# Design review: an antibody Fv against a Chloroflexota DUF952 protein

The starting design is an antibody Fv that sits across a strand and neighbouring loops of its target, a DUF952 domain-containing protein from Chloroflexota. All structures and binding effects here are computed predictions, with none measured in a laboratory.

Target sequence: MEGSKGYTNMATIFHIAPKDKWKRSSSRGQYTEESLQSEGFIHCSTAEQVVDTANKHFKGQSGLVLLKIDTSDIVSVIAYEANRDSGETYPHIFGPINHDAIKEVIEFPASSDGTFSLPSTLET

Starting design: VH: QVQLKESGPGLVAPSQSLSITCTVSGFSLNIPFINWIRQPPGKGLEWLGMIVNIDVKRYNSALKSRLSITKDNSKSQVFLKMNSLQTDDTARYYCARRELIGNIINGFAYWGQGTLVTVSA VL: DIQMTQTTSSLSASLGDRVTISCRASHDLNKFLNWYQQKPDGTLKLLIYYADNLASGVPSRFSGSGSGTDYSLTISNLEQEDVATYFCQQGFDSPSTFGGGTKLEIK

Computed backbone of the complex, before any changes:
Amino acid sequence: MEGSKGYTNMATIFHIAPKDKWKRSSSRGQYTEESLQSEGFIHCSTAEQVVDTANKHFKGQSGLVLLKIDTSDIVSVIAYEANRDSGETYPHIFGPINHDAIKEVIEFPASSDGTFSLPSTLET
Amino acid sequence: QVQLKESGPGLVAPSQSLSITCTVSGFSLNIPFINWIRQPPGKGLEWLGMIVNIDVKRYNSALKSRLSITKDNSKSQVFLKMNSLQTDDTARYYCARRELIGNIINGFAYWGQGTLVTVSA
Amino acid sequence: DIQMTQTTSSLSASLGDRVTISCRASHDLNKFLNWYQQKPDGTLKLLIYYADNLASGVPSRFSGSGSGTDYSLTISNLEQEDVATYFCQQGFDSPSTFGGGTKLEIK
């Protein structure tokens, strides 16, 4: 198991969101997802997972942003939980994401072939 | 130290509703991952559902239509309600808390002693 | 739902013995499998998480192993306090599900 290397509640995590849904959340001071109702949490990724997640589940989609989240500022509870298909653990936020925890909103366009790559602002 | 204690009605008639309270002591302002699990006599454990906060709840789909989990953070209490009881709902009912130790553990590290509920005419 | 099977419902052994309790899942759990001890008075305690990690405060004579669909709990050097029922539980998918339990007695 490659497991828990560097994955902690103090880490920066990301949520892939439709840009228009992100914009609509500003009047409410918090971001919510339909997955809160259907699954009980918002799906997130580490920096190391986010591109693979995008290419598996968002391929060919436009109008997306990355919400960069500081886990030390979030009000809702975070747990890292297994995903049946990948066998990896992913950060799940069990509640709304307060805007104070969202430190950056990064444009996340697909390439011409519909695939995603890591935004240059997140490269080391 | 965190402790959990269930309190419930003991005996309930069929078709009635069950209400059980889980009181958490050793306070924090936040009660993460409170779960309800039951055990019929001589049988295994069945997860019923969980509450993270007032807005986020998860239920066993087989029982979802009969279950409601709520909480009151100011009282450090979580409540289980189950409607339309039948005799096969007789079980010991536990509340349990998940522990966050890094990013791997999802186990139920803290358990109450459980409260027996008998559904009998 | 992922079904969890413990085919041995009860087990009798002697003090100092080594015993192994098996658990099989209906789906690959990728090691998201936990073990619990239930004492005769009904109290529950987490023993093993993520297939093979000892929970805090658990004696090292307990160990877990396995991957995929097949997992085991091993108790070395049995002590009287190990009289209990042992449950596996998958933490991979909702709803979380438990094995039927294996009751251990010391003869």

Binder residues carry H: (heavy) or L: (light), target residues have no prefix, and numbering is sequential along each chain.

H:P32, H:F33, H:V52 and H:V56 cover a hydrophobic patch formed by V77, A79 and F94, while H:R58 and H:R98 form salt bridges with E81. The light chain meets the stretch from A82 to T89, where L:D93 pairs with R84. Each mutant is built on, and compared with, the current lead.

## H:N53->D and H:N103->S

H:N53 hydrogen-bonds to the F94 backbone, and H:N103 grazes Y7. The mutant comes out behind in the prediction and is dropped. It has no reliable placement. Aspartate's side chain cannot donate a hydrogen bond as asparagine's can, which may matter, but either swap could be responsible.

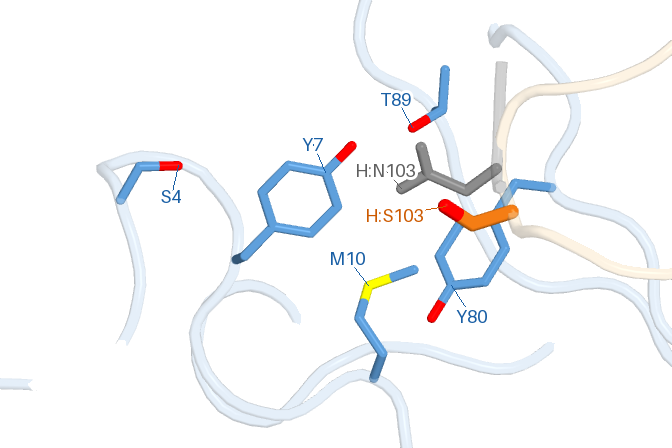
H:N103->S near Y7, Y80 and T89, with the old side chain gray, the new one orange and target residues blue. Dashes in these pictures mark polar contacts in a single prediction; the text follows the consensus of the predictions, so the two can differ.

## L:N30->H

L:N30 rests against G87 and hydrogen-bonds to its backbone. The swap is predicted to be advantageous, and this mutant becomes the current lead. Histidine bonds to the S86 backbone and lies against S86 and G87, while a shift in pose brings H:I105 onto E81. The ring probably covers more of the loop while still offering a polar group.

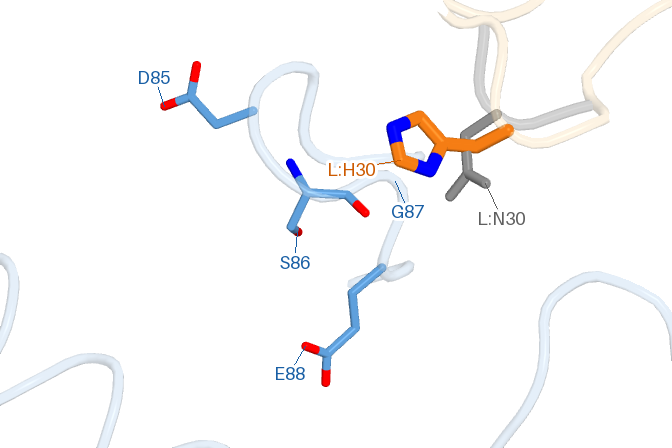
L:N30->H beside D85, S86, G87 and E88.

## H:F33->L

H:F33 spans V77, A79 and F94. Leucine is predicted to be damaging and is not kept. It reaches only F94, and the pose shifts so that H:N53 bonds to the backbone of L36 instead of F94. Leucine seems unable to cover the patch as the broad ring does.

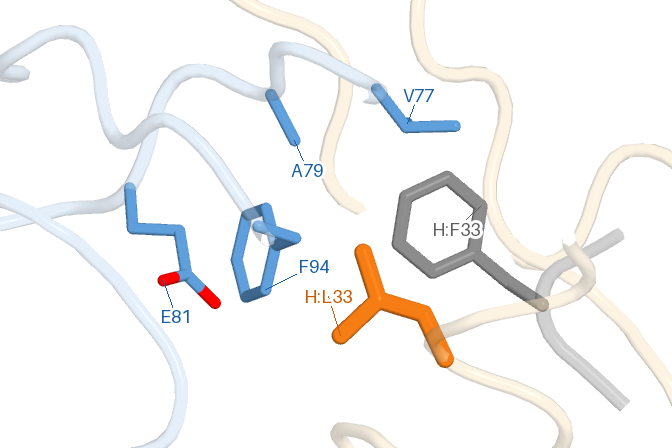
H:F33->L with V77, A79, E81 and F94.

## H:P32->V and L:Y50->N

H:P32 sits against V77, and L:Y50 against G3. The prediction puts this pair behind the current lead. Valine only brushes V77, and asparagine finds no lasting partner. Either loss of contact could explain the result.

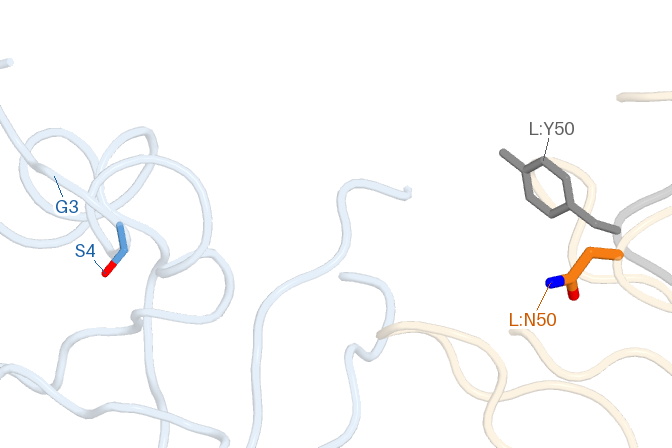
L:Y50->N near G3 and S4.

## H:L100->M and L:Y50->D

H:L100 skims I78 and A79, while L:Y50 contacts G3. Together the swaps are predicted to be severely damaging and are discarded. The mutant cannot be placed with confidence, so contacts offer no explanation. Both mutants lacking L:Y50 fall behind, but neither isolates that change.

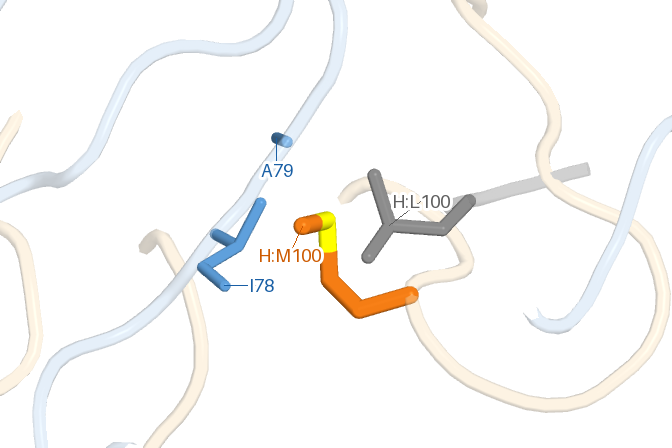
H:L100->M near I78 and A79, with the mutant laid onto the earlier design's pose.

## H:I31->N and H:V56->A

H:I31 has no persistent target contact, and H:V56 touches G40 and F94. This mutant comes out ahead in the prediction, and both swaps carry forward. H:N31 reaches V77, and H:A56 retains F94. In the shifted pose, H:D55 meets P96, while H:R58 lies against F41 and bonds to the E39 backbone. The smaller alanine may let its loop settle closer, though the new V77 contact could matter as much.

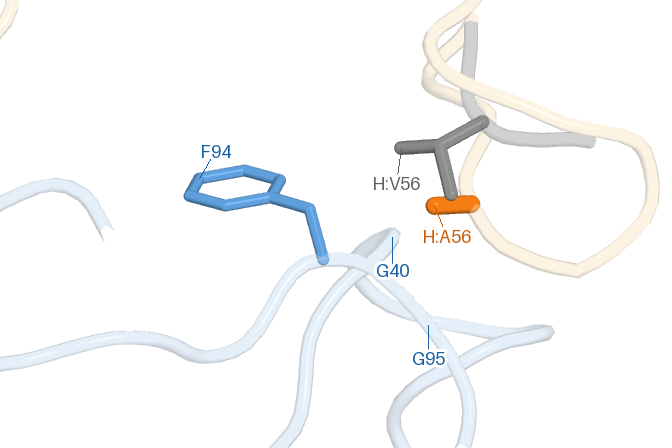
H:V56->A beside G40, F94 and G95.

## H:F33->Y and H:G102->V

H:F33 covers V77, A79 and F94, and H:G102 lightly touches T8. The pair lands far behind in the prediction, so the current lead stands. No dependable pose emerges. A hydroxyl may suit the hydrophobic patch poorly, or valine may restrict a loop shape that glycine allows.

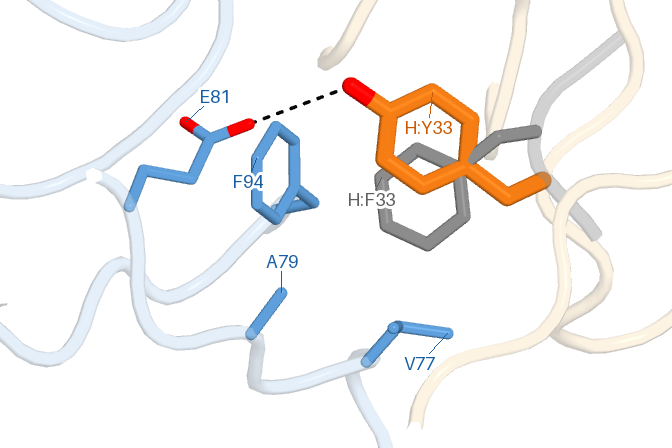
H:F33->Y with V77, A79, E81 and F94.

## H:F33->L in the H:N31, H:A56 background

H:F33 still bridges V77, A79 and F94 as leucine is tried among changed neighbours. Here the swap is predicted to be severely damaging, and phenylalanine stays. Leucine makes no stable contact, H:R58 loses its bond to E39, and H:I105 loses both its backbone bond with Y80 and its contact with E81. The ring appears to support the interface well beyond its own patch.

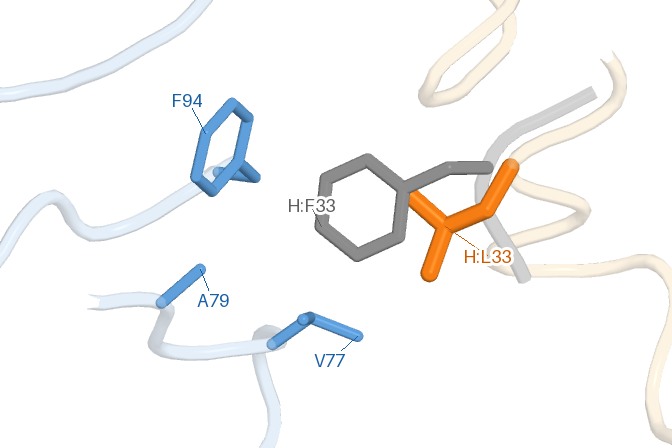
H:F33->L with V77, A79 and F94.

## H:N103->Q and L:F92->M

H:N103 now lies against Y80, with a hydrogen bond between their backbones. L:F92 touches A82, N83, R84 and G87. The combination is predicted to be advantageous and becomes the current lead. Glutamine preserves the Y80 interactions, methionine keeps only R84, and L:H30 gains a bond to the D85 backbone. Flexible methionine may let the light chain adjust, but neither swap can be credited alone.

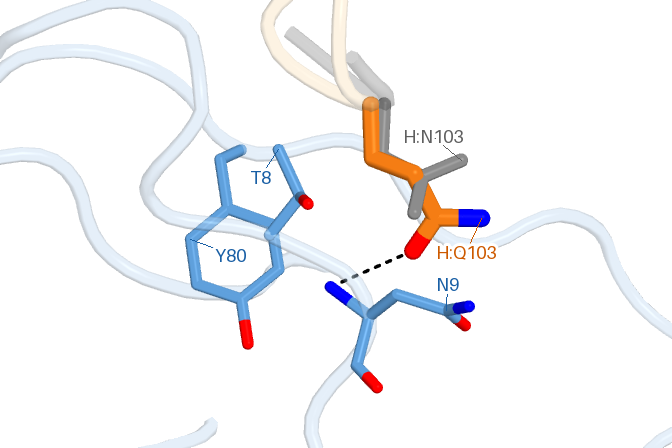
H:N103->Q near T8, N9 and Y80.

## L:F32->L

L:F32 rests on A82 and T89. With leucine, the mutant comes out far behind in the prediction and is set aside. L:L32 merely grazes A82 and G87, and the pose shifts. H:R98 gains a salt bridge with E81, but H:Q103 loses its backbone bond with Y80, and H:I104 leaves Y80 and T89. The ring probably helps hold the Fv where the third heavy loop can meet the strand.

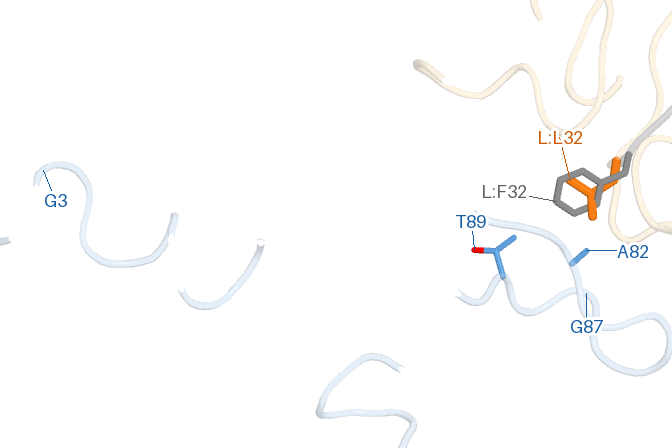
L:F32->L with G3, A82, G87 and T89.

## L:F32->I and L:M92->F

L:F32 contacts A82 and T89, and L:M92 contacts R84. These swaps are predicted to be highly damaging, and neither is kept. Isoleucine makes only glancing contacts, while L:F92 reaches A82, R84 and G87. As the pose moves, H:V52, H:D55 and H:R58 lose F94, P96 and E39 respectively. A ring at L:92 apparently cannot replace the one at L:32.

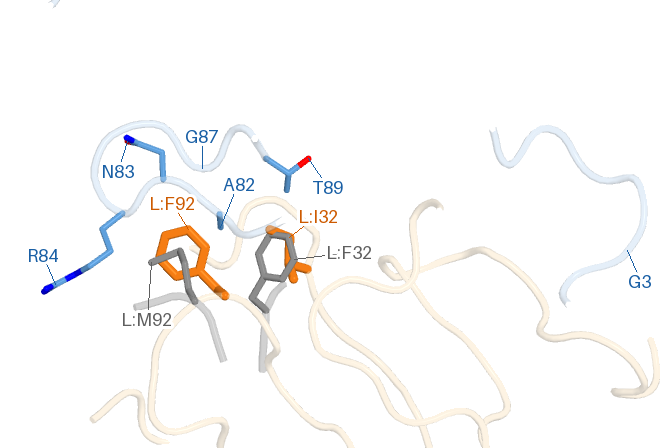
L:F32->I and L:M92->F near A82, R84, G87 and T89.

## H:G102->N and H:N106->G

H:G102 brushes Y7, and H:N106 has no consistent target partner. The prediction places this mutant ahead, making it the current lead. Neither new residue holds a target contact, and H:I104 loses T89, so contacts do not explain the gain. Moving the glycine may change the loop's preferred shape.

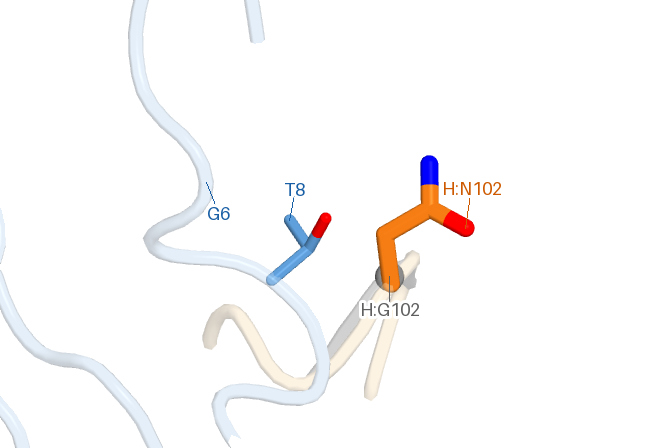
H:G102->N near G6 and T8.

## H:F33->I and H:D55->E

H:F33 lies over V77, A79 and F94, and H:D55 meets P96. The pair is predicted to be damaging and is dropped. Glutamate retains P96, whereas isoleucine loses the patch. Given the leucine mutants, the missing ring is the likelier cause, though it is not isolated here.

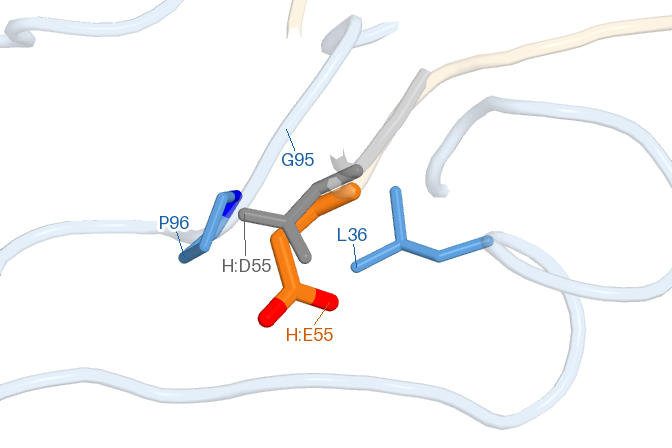
H:D55->E beside L36, G95 and P96.

## H:N53->L and H:I104->Q

H:N53 bonds to the F94 backbone, and H:I104 nestles against Y7 and Y80. The mutant comes out behind in the prediction, leaving the current lead unchanged. Leucine only skims S76, F94 and G95, as glutamine does Y80 and T89. One swap removes a hydrogen bond and the other a hydrophobic contact with aromatic rings, and either may account for the decline.

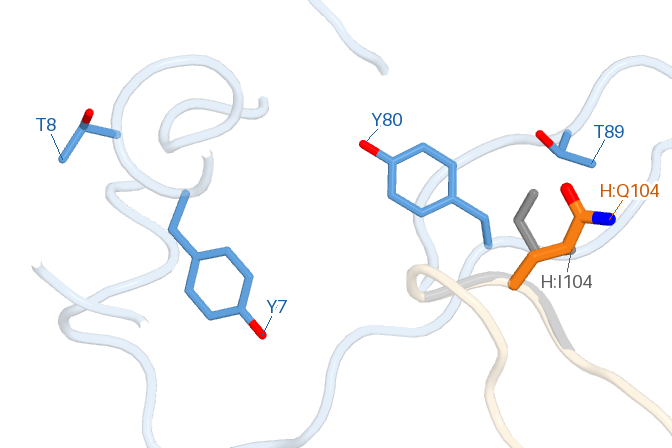
H:I104->Q with Y7, T8, Y80 and T89.

## The resulting design and what the target favors

The best design carries H:I31->N, H:V56->A, H:G102->N, H:N103->Q, H:N106->G, L:N30->H and L:F92->M. It comes out far ahead of the start in the prediction, with a confidently modelled interface.

Final design: VH: QVQLKESGPGLVAPSQSLSITCTVSGFSLNNPFINWIRQPPGKGLEWLGMIVNIDAKRYNSALKSRLSITKDNSKSQVFLKMNSLQTDDTARYYCARRELINQIIGGFAYWGQGTLVTVSA VL: DIQMTQTTSSLSASLGDRVTISCRASHDLHKFLNWYQQKPDGTLKLLIYYADNLASGVPSRFSGSGSGTDYSLTISNLEQEDVATYFCQQGMDSPSTFGGGTKLEIK

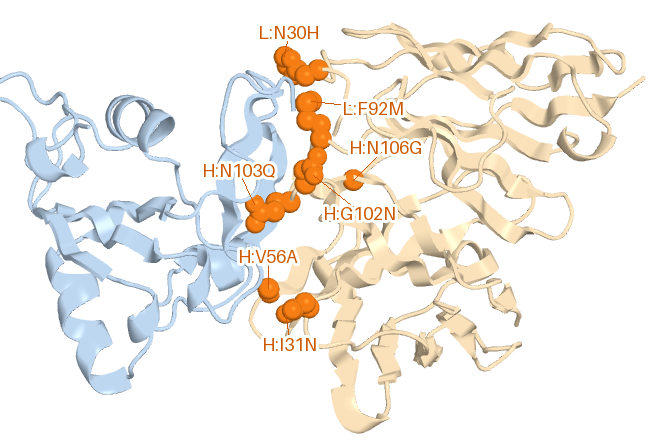
The final complex, with the target pale blue, the binder pale orange and side chains that differ from the start as orange spheres.

The predictions favor phenylalanine at H:33, over V77, A79 and F94, and at L:32, against A82 and T89. H:Q103 and H:I105 bond backbone to backbone with Y80, helped by hydrophobic H:I104. Polar side chains suit the target's exposed backbone, with H:N53 at F94 and L:H30 at D85. Charges are matched by H:R58 at E81 and L:D93 at R84.

Histidine at L:30 is the only gain shown by a single swap. The others, including the small side chain at H:56, are supported only as pairs. Above all, the predictions argue against trading either anchoring phenylalanine for an aliphatic residue. Less certainly, they disfavor tyrosine at H:33 and replacing H:N53, H:I104 or L:Y50.